The target is an HPr domain-containing protein from Fictibacillus, possibly a single domain of it, and the starting design is an antibody Fv. Its heavy (HC) and light (LC) variable domains are numbered sequentially along each chain.

Target: MKNISSRSYSANGKITAAKAMSILKTAHKYKNKVFISREGMTLPAQQLASLVSFFLTLKEGESFLVIAEGRDADAFLDHLHHQFQ

Starting design: VH: QVQLQESGPGLVKPSETLSLTCTVSGGSISSSNYNWGWIRQPPGKGLEWIGSISYSGSTNYNPSLKSRVTISVDTSKNQFSLKMNSMTAADTAVYYCARIQVHVSPRTGRPHLPLIVYWGQGTLVTVSS VL: QSALTQPPSVSGAPGQRVAISCTGSSANILKGSHVHWYQQLPRTAPKLLIYGNTIRPSGVPDRFSGSQSGTSASLVITGLQPEDEADYFCQSYDDSLDAIVFGTGTKVTVL

Predicted starting complex, target first:
Amino acid sequence: MKNISSRSYSANGKITAAKAMSILKTAHKYKNKVFISREGMTLPAQQLASLVSFFLTLKEGESFLVIAEGRDADAFLDHLHHQFQ
Amino acid sequence: QVQLQESGPGLVKPSETLSLTCTVSGGSISSSNYNWGWIRQPPGKGLEWIGSISYSGSTNYNPSLKSRVTISVDTSKNQFSLKMNSMTAADTAVYYCARIQVHVSPRTGRPHLPLIVYWGQGTLVTVSS
Amino acid sequence: QSALTQPPSVSGAPGQRVAISCTGSSANILKGSHVHWYQQLPRTAPKLLIYGNTIRPSGVPDRFSGSQSGTSASLVITGLQPEDEADYFCQSYDDSLDAIVFGTGTKVTVL
């Protein structure tokens, strides 16, 4: 069973397409299978358009969950934390 | 890669204290992303969470068992332990140690949505009556 | 207080569909929360089957699916196979008790 880890993040301003792309590139670099979730709705973080649509609907300060499956899941999530401070 | 193994006596006399140890290998117990927990299952029955501990010693216990349970951690040995006082026949069960994935809500600062990926093999503890 | 109720047993013939419900005793236990499912084969430790309501870990067959709505969650097995005969447990978290809560368990029998 591969490692599965997760973190809760808050939206602190508008998240751009560039930031969504950075998330995808980071997930690919760590070779993780990544999901994002809000209000019980979960989608895979595989397509830029889907991520941009997800983030465009977030309210300021709204929390969302990022779930990562893979050997380096914790490292990916720690790196991602710095992008959403 | 992470493995958990329970150790301790399989037989406990009524009114005595159960003492179990879980040894973690293939990974470090020292991580803020995980808590370390004990779960039990009476034969033919369901799963009951006993309690959890962080690497820094912060504990969380099942309210129904809290008065007689102590969980401790020894990061230098990569181990955590369970002590349960006043054992009775009702406490006969398979005892599992587990790694519990937690995430901390930025709103509350508390653990939320715990998930268990890695379980020990389990050890049967019989309380002789 | 904290209980997740499951049917004690369900059964089906090979190839059939079975569903296992997981219902909170409090309206707030499952609402907006994540439910996990574990499979326990005889004399083995539980194994993670579904997490985050709907996600299958790598290696879990796609005939297993999960869903959550309101105070109820569901595990569905389509194309039931003999090796699916096992006990199944849902798991959530009770915020008010700060406690991990398991469902009462469901034995799946393959006829």

The Fv sits across the target's β-sheet. HC CDR-H3 follows the target's N-terminus and first strand, from Met1 to Ser8, while CDR-H1 reaches target Asn3, Arg7 and helical Asp74. The LC covers neighbouring strands at target Phe35, Ser37, Thr42, Ile67 and Glu69.

All structures and binding outcomes here are computed from modelled complexes, not measured. Each mutant is built on and compared with the template, the best design so far.

## Mutant 1: HC 33 and 103

In HC p.Asn33Gly/p.His103Val, the original Asn33 hydrogen-bonds to target Arg7 and Asp74, and His103 rests against target Arg7, Ser8 and Leu65. For this variant, predicted binding strength persists, and the template stays. Gly33 makes no lasting contact, while Val103 keeps the histidine's partners and adds target Ser6. Either the asparagine's bonds matter little or the valine compensates.

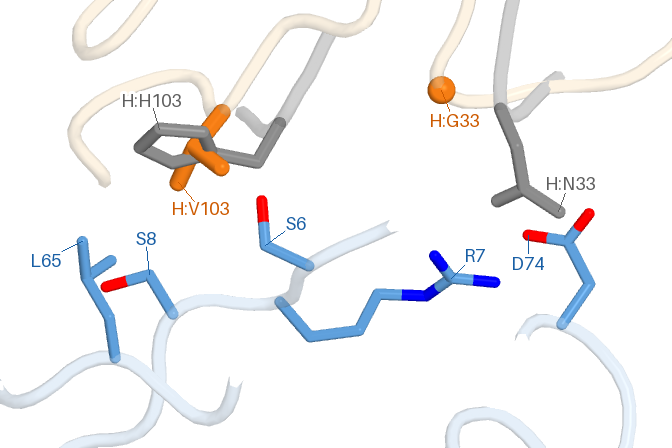
HC p.Asn33Gly/p.His103Val beside target Ser6, Arg7, Ser8, Leu65 and Asp74, with old side chains gray, new ones orange and target residues blue. Dashes in these pictures mark polar contacts in a single prediction; the discussion ignores those that don't recur across predictions.

## Mutant 2: HC 115 and 118

HC p.Leu115Ile/p.Tyr118Ala replaces a leucine lying against target Ile4 and a tyrosine hydrogen-bonded to the target Met1 backbone. With these changes, predicted binding appears greatly diminished, and both are dropped. The model cannot place this binder reliably, so there are no new contacts to read. Losing the tyrosine may loosen the target's N-terminus, but the isoleucine could also contribute.

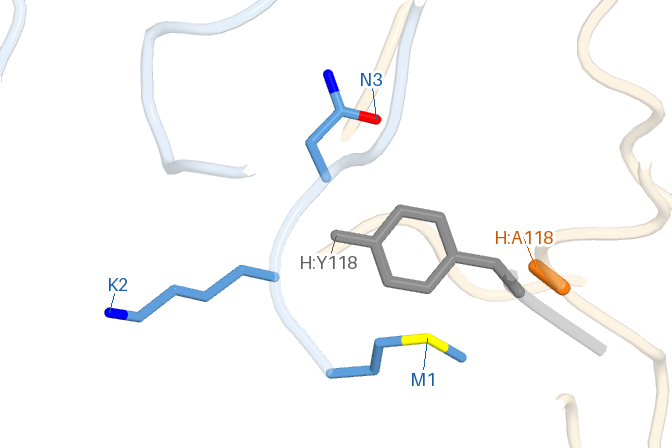
HC p.Tyr118Ala near target Met1, Lys2 and Asn3.

## Mutant 3: HC 118

HC p.Tyr118Asp changes only the tyrosine that bonds to the target Met1 backbone. This variant is expected to bind more weakly than the template and is set aside. Asp118 finds no steady partner, and HC Val117 and LC Lys47 lose target Met1, although HC Gln1 picks it up. Aspartate probably lacks the tyrosine's reach and bulk.

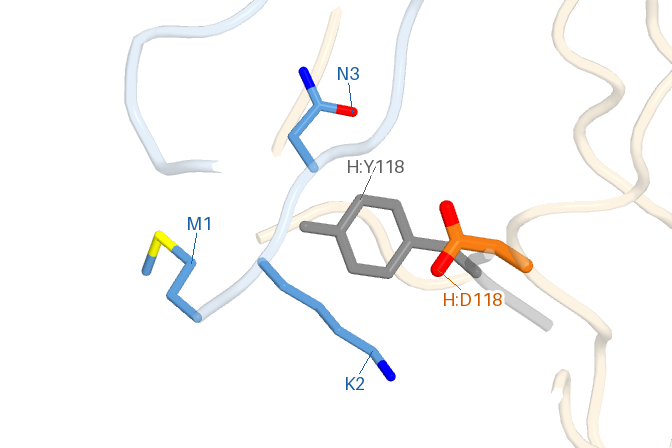
HC p.Tyr118Asp near target Met1, Lys2 and Asn3.

## Mutant 4: HC 101 and 116

HC p.Gln101Phe/p.Ile116Val swaps a glutamine hydrogen-bonded to target Ser5 and an isoleucine with no stable target contact. Per the model, the pair probably impairs recognition, so neither is kept. Phe101 lies against target Ile4 and Ser5, but HC Tyr34 loses target Asn3, and HC Leu115 loses target Ile4. The ring may crowd this strand, though Val116, still out of contact, could alter the loop.

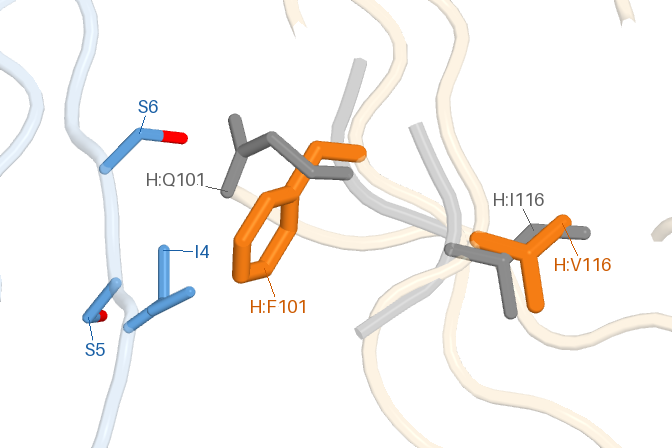
HC p.Gln101Phe/p.Ile116Val near target Ile4, Ser5 and Ser6, with the old binder superposed on the new pose.

## Mutant 5: HC 34

HC p.Tyr34Gln replaces a tyrosine that hydrogen-bonds to target Asn3 and Asp74 and leans on the latter. The change hurts predicted binding and is discarded. Gln34 only grazes target Ser5 and Asp74, and HC Asn33 loses its bond to target Arg7. Polarity alone seems insufficient: the rigid ring likely supplies packing and positions the hydroxyl.

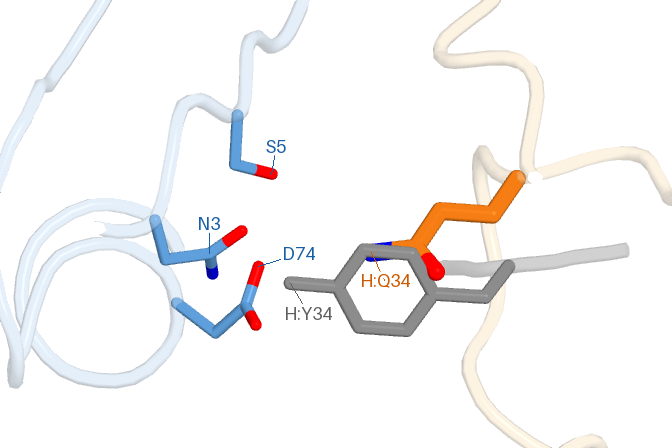
HC p.Tyr34Gln near target Asn3, Ser5 and Asp74.

## Mutant 6: HC 33

HC p.Asn33Lys puts a positive charge where asparagine bonds to target Arg7 and Asp74. Predicted binding strength shrinks, and the template stands. Lys33 forms salt bridges with target Asp74 and Asp78 but sits close to positively charged target Arg7, while HC Tyr34 loses target Asn3. Since glycine is tolerated in mutant 1, repulsion or crowding is a likelier cause than the missing asparagine.

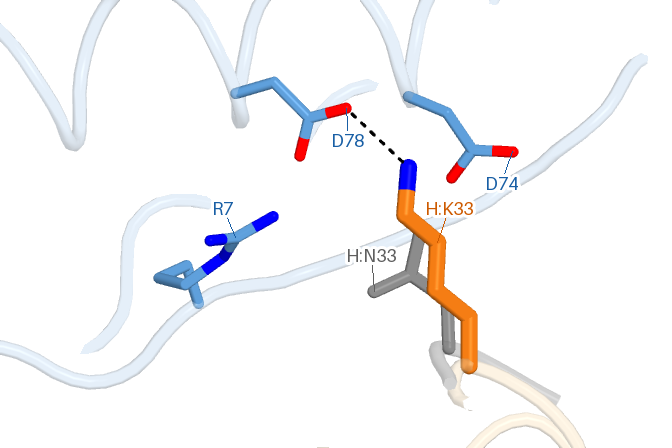
HC p.Asn33Lys among target Arg7, Asp74 and Asp78.

## Mutant 7: HC 106

HC p.Pro106Asp replaces a CDR-H3 proline that brushes target Ser8, Ser10 and Ser63. In its presence, modelled binding appears unaffected, and the proline stays. Asp106 has no persistent contact, so it probably remains in solvent, where a charge costs little.

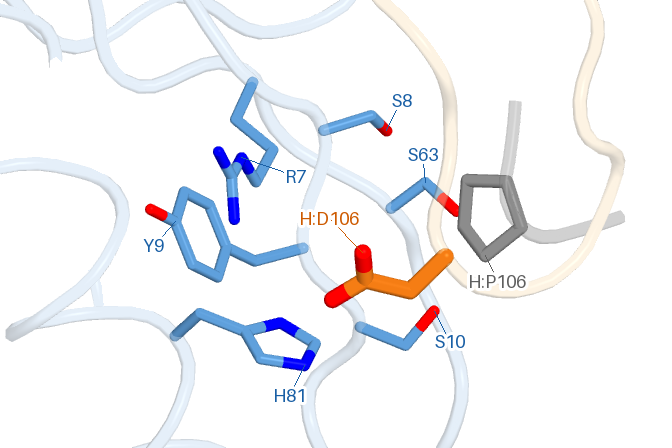
HC p.Pro106Asp near target Ser8, Tyr9, Ser10 and Ser63.

## Mutant 8: LC 57

LC p.Pro57Ser removes a CDR-L2 proline nestled against target Met1 and Ile4. The variant is predicted to bind on par with the template and is not adopted. Ser57 just skims target Ile4 and Glu69, and packing around Met1 thins. New contacts may compensate: HC Tyr118 bonds to the target Lys2 backbone, and LC Tyr51 leans on target Glu69.

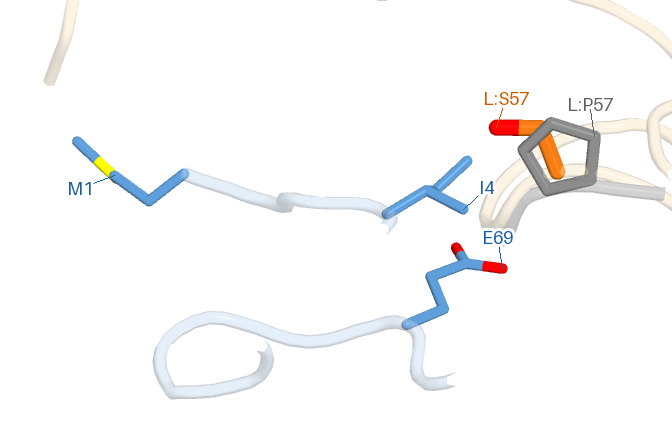
LC p.Pro57Ser near target Met1, Ile4 and Glu69.

## Mutant 9: HC 104

HC p.Val104Pro alters a CDR-H3 residue in glancing contact with target Ser8. Per the model, it probably enhances recognition, and this mutant becomes the template. Pro104 is just as peripheral. Elsewhere, LC Gly32 gains a backbone-to-backbone hydrogen bond with target Glu39, and HC His103 leaves target Ser8. Local contacts do not explain the gain; proline may stiffen the loop in a favourable shape.

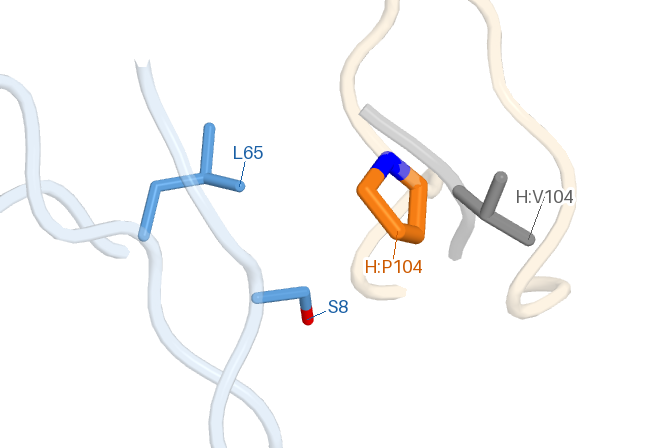
HC p.Val104Pro near target Ser8 and Leu65, with the old binder superposed on the new pose.

## Mutant 10: LC 34

LC p.His34Tyr replaces a CDR-L1 histidine that hydrogen-bonds to target Ser37 and lies against Gly40. The change helps predicted binding and joins the template. Tyr34 preserves those contacts and adds packing against target Ser37 and Leu65. The larger ring apparently covers more of the sheet without sacrificing the polar interaction.

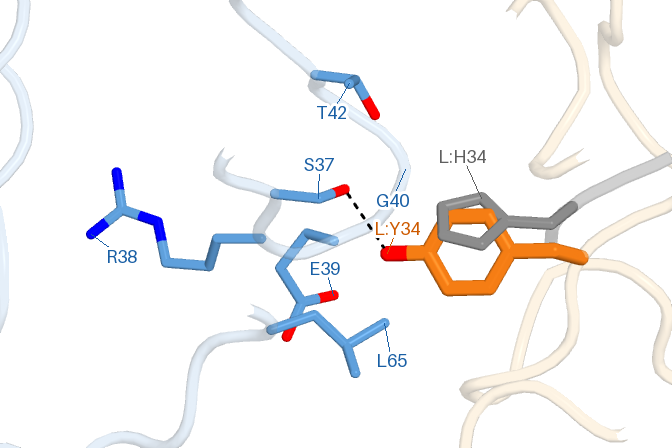
LC p.His34Tyr near target Ser37, Gly40 and Leu65.

## Mutant 11: LC 54

LC p.Thr54Gln lengthens a CDR-L2 side chain that has no regular target contact. Computed binding strength holds steady, so the threonine remains. Gln54 reaches target Thr42 only faintly, probably too little to matter.

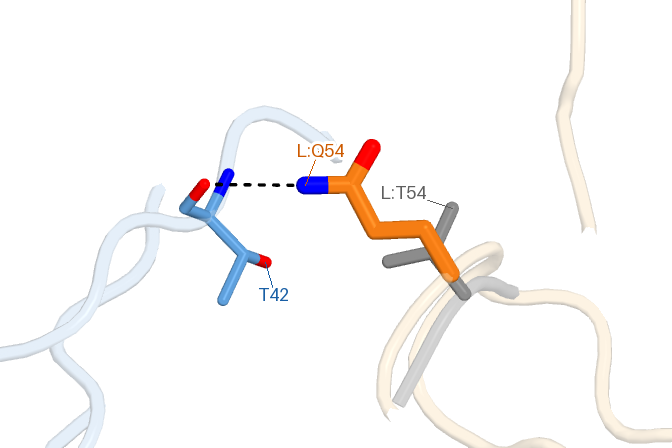
LC p.Thr54Gln near target Thr42.

## Mutant 12: HC 99 and LC 55

In HC p.Arg99Asn/LC p.Ile55Leu, the outgoing arginine hydrogen-bonds to target Asn3, and the isoleucine sits against target Phe35 and Thr42. With this pair, predicted binding appears diminished, and the template is unchanged. Leu55 keeps the same partners, whereas Asn99 loses contact. CDR-H3 rearranges its backbone-directed bonds along the target's first strand, and HC Tyr34 stops packing against target Asp74. Shortening the arginine is the likelier cause, though neither change is tested alone.

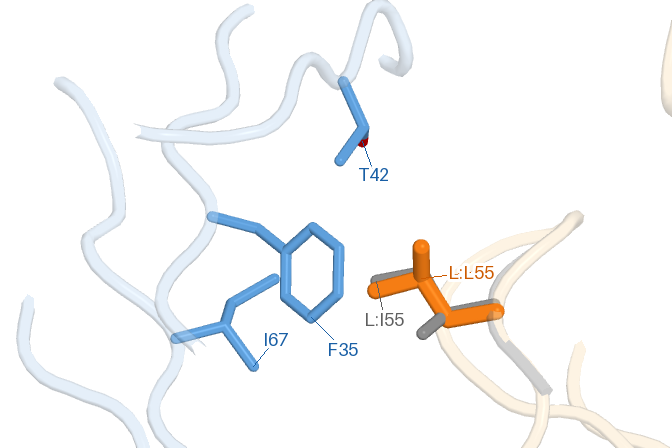
LC p.Ile55Leu near target Phe35, Thr42 and Ile67.

## Mutant 13: HC 101 and 103

HC p.Gln101Val/p.His103Ser replaces a glutamine now bonded to target Ser5 and the Ser6 backbone, and a histidine resting on target Arg7. The variant is expected to bind more strongly than the template and takes its place. Val101 packs against target Ser5, while Ser103 hydrogen-bonds to target Ser6 and still touches Arg7. HC Pro106 gains target Tyr9 and HC Leu113 regains target Leu65, though HC Leu115 leaves target Ile4. Smaller side chains may let the loop settle closer, but the credit belongs to the pair.

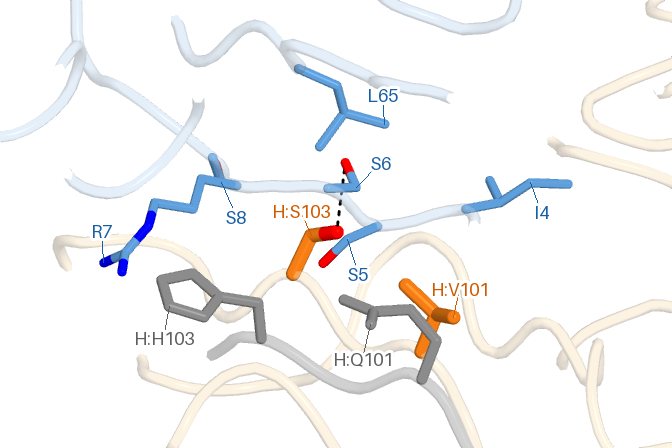
HC p.Gln101Val/p.His103Ser along target Ser5, Ser6 and Arg7.

## Mutant 14: HC 107

HC p.Arg107Tyr exchanges an arginine that scarcely meets target Gly61. Per the model, it probably leaves recognition intact, and it is not carried forward. Tyr107 only brushes target Gly61 and Ser63. LC Tyr51 gains a bond to target Glu69 while HC Pro106 loses target Ser8 and Tyr9, perhaps an even trade.

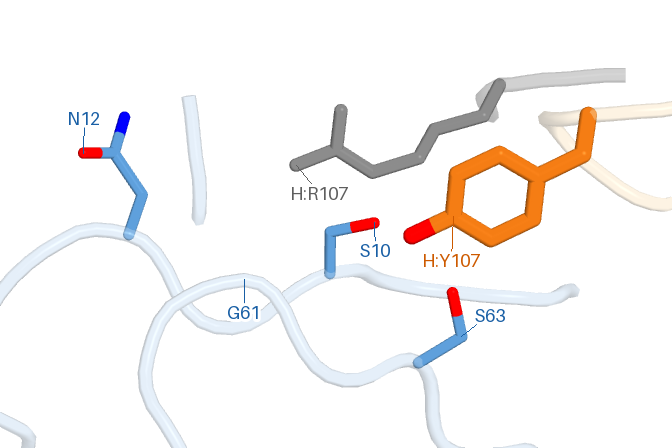
HC p.Arg107Tyr near target Gly61 and Ser63.

## Mutant 15: HC 34 and 118

HC p.Tyr34Asn/p.Tyr118Leu replaces Tyr34, now bonded to target Asn3, Ser5 and Asp74, and Tyr118, bonded to the backbone of target Met1 and Asn3. Together the changes hurt predicted binding, and both tyrosines stay. Neither replacement holds a contact. Mutants 3 and 5 suggest that both losses contribute, since shorter side chains fail to reach the tyrosines' partners.

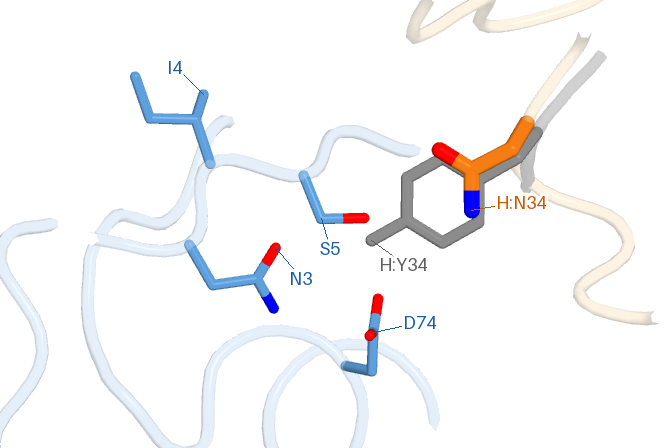
HC p.Tyr34Asn near target Asn3, Ser5 and Asp74.

## Mutant 16: LC 32

LC p.Gly32Ser adds a side chain to a CDR-L1 glycine that now lightly touches target Glu39 and Gly40. Predicted binding strength is about the same, and the glycine remains. Ser32 only grazes target Glu39, suggesting spare room but no useful partner.

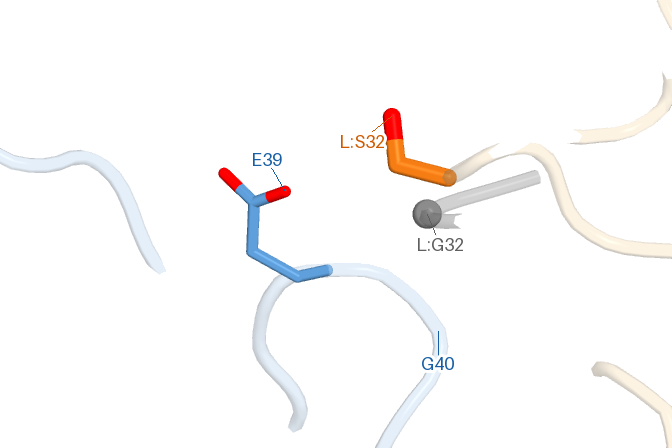
LC p.Gly32Ser near target Glu39 and Gly40.

## What the target wants

The best design is mutant 13, carrying HC p.Gln101Val/p.His103Ser/p.Val104Pro and LC p.His34Tyr. Its interface is modelled with confidence, and its predicted binding is far better than the starting design's.

Final design: VH: QVQLQESGPGLVKPSETLSLTCTVSGGSISSSNYNWGWIRQPPGKGLEWIGSISYSGSTNYNPSLKSRVTISVDTSKNQFSLKMNSMTAADTAVYYCARIVVSPSPRTGRPHLPLIVYWGQGTLVTVSS VL: QSALTQPPSVSGAPGQRVAISCTGSSANILKGSYVHWYQQLPRTAPKLLIYGNTIRPSGVPDRFSGSQSGTSASLVITGLQPEDEADYFCQSYDDSLDAIVFGTGTKVTVL

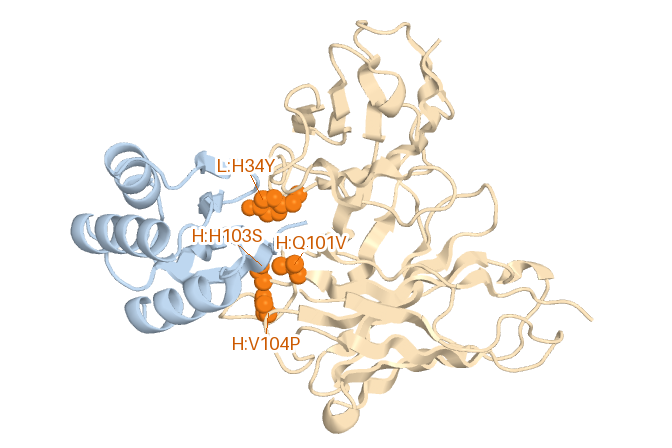
The final complex, with the target pale blue, the binder pale orange and side chains that differ from the start as orange spheres.

The predictions favour tyrosines that reach polar partners: HC Tyr34 at target Asn3, Ser5 and Asp74, HC Tyr118 at the target's N-terminal backbone, and LC Tyr34 at target Ser37, where its ring also covers Gly40 and Leu65. Long HC Arg99 at target Asn3 is probably worth keeping too. Along target Ser5 to Arg7, they favour compact HC Val101 and Ser103 together, followed by Pro104.

Nonpolar contacts complete the modelled interface, with HC Val117 on target Met1 and Ile4, LC Tyr51 on target Ile4 and Ile67, and LC Ile55 on target Phe35, while LC Ser58 bonds to target Glu69. The substitutions tried at HC 106 and 107 and LC 32, 54 and 57 make little predicted difference. The predictions argue against shortening HC Tyr34 or Tyr118, placing lysine beside target Arg7 and, less certainly, putting a bulky ring at HC 101.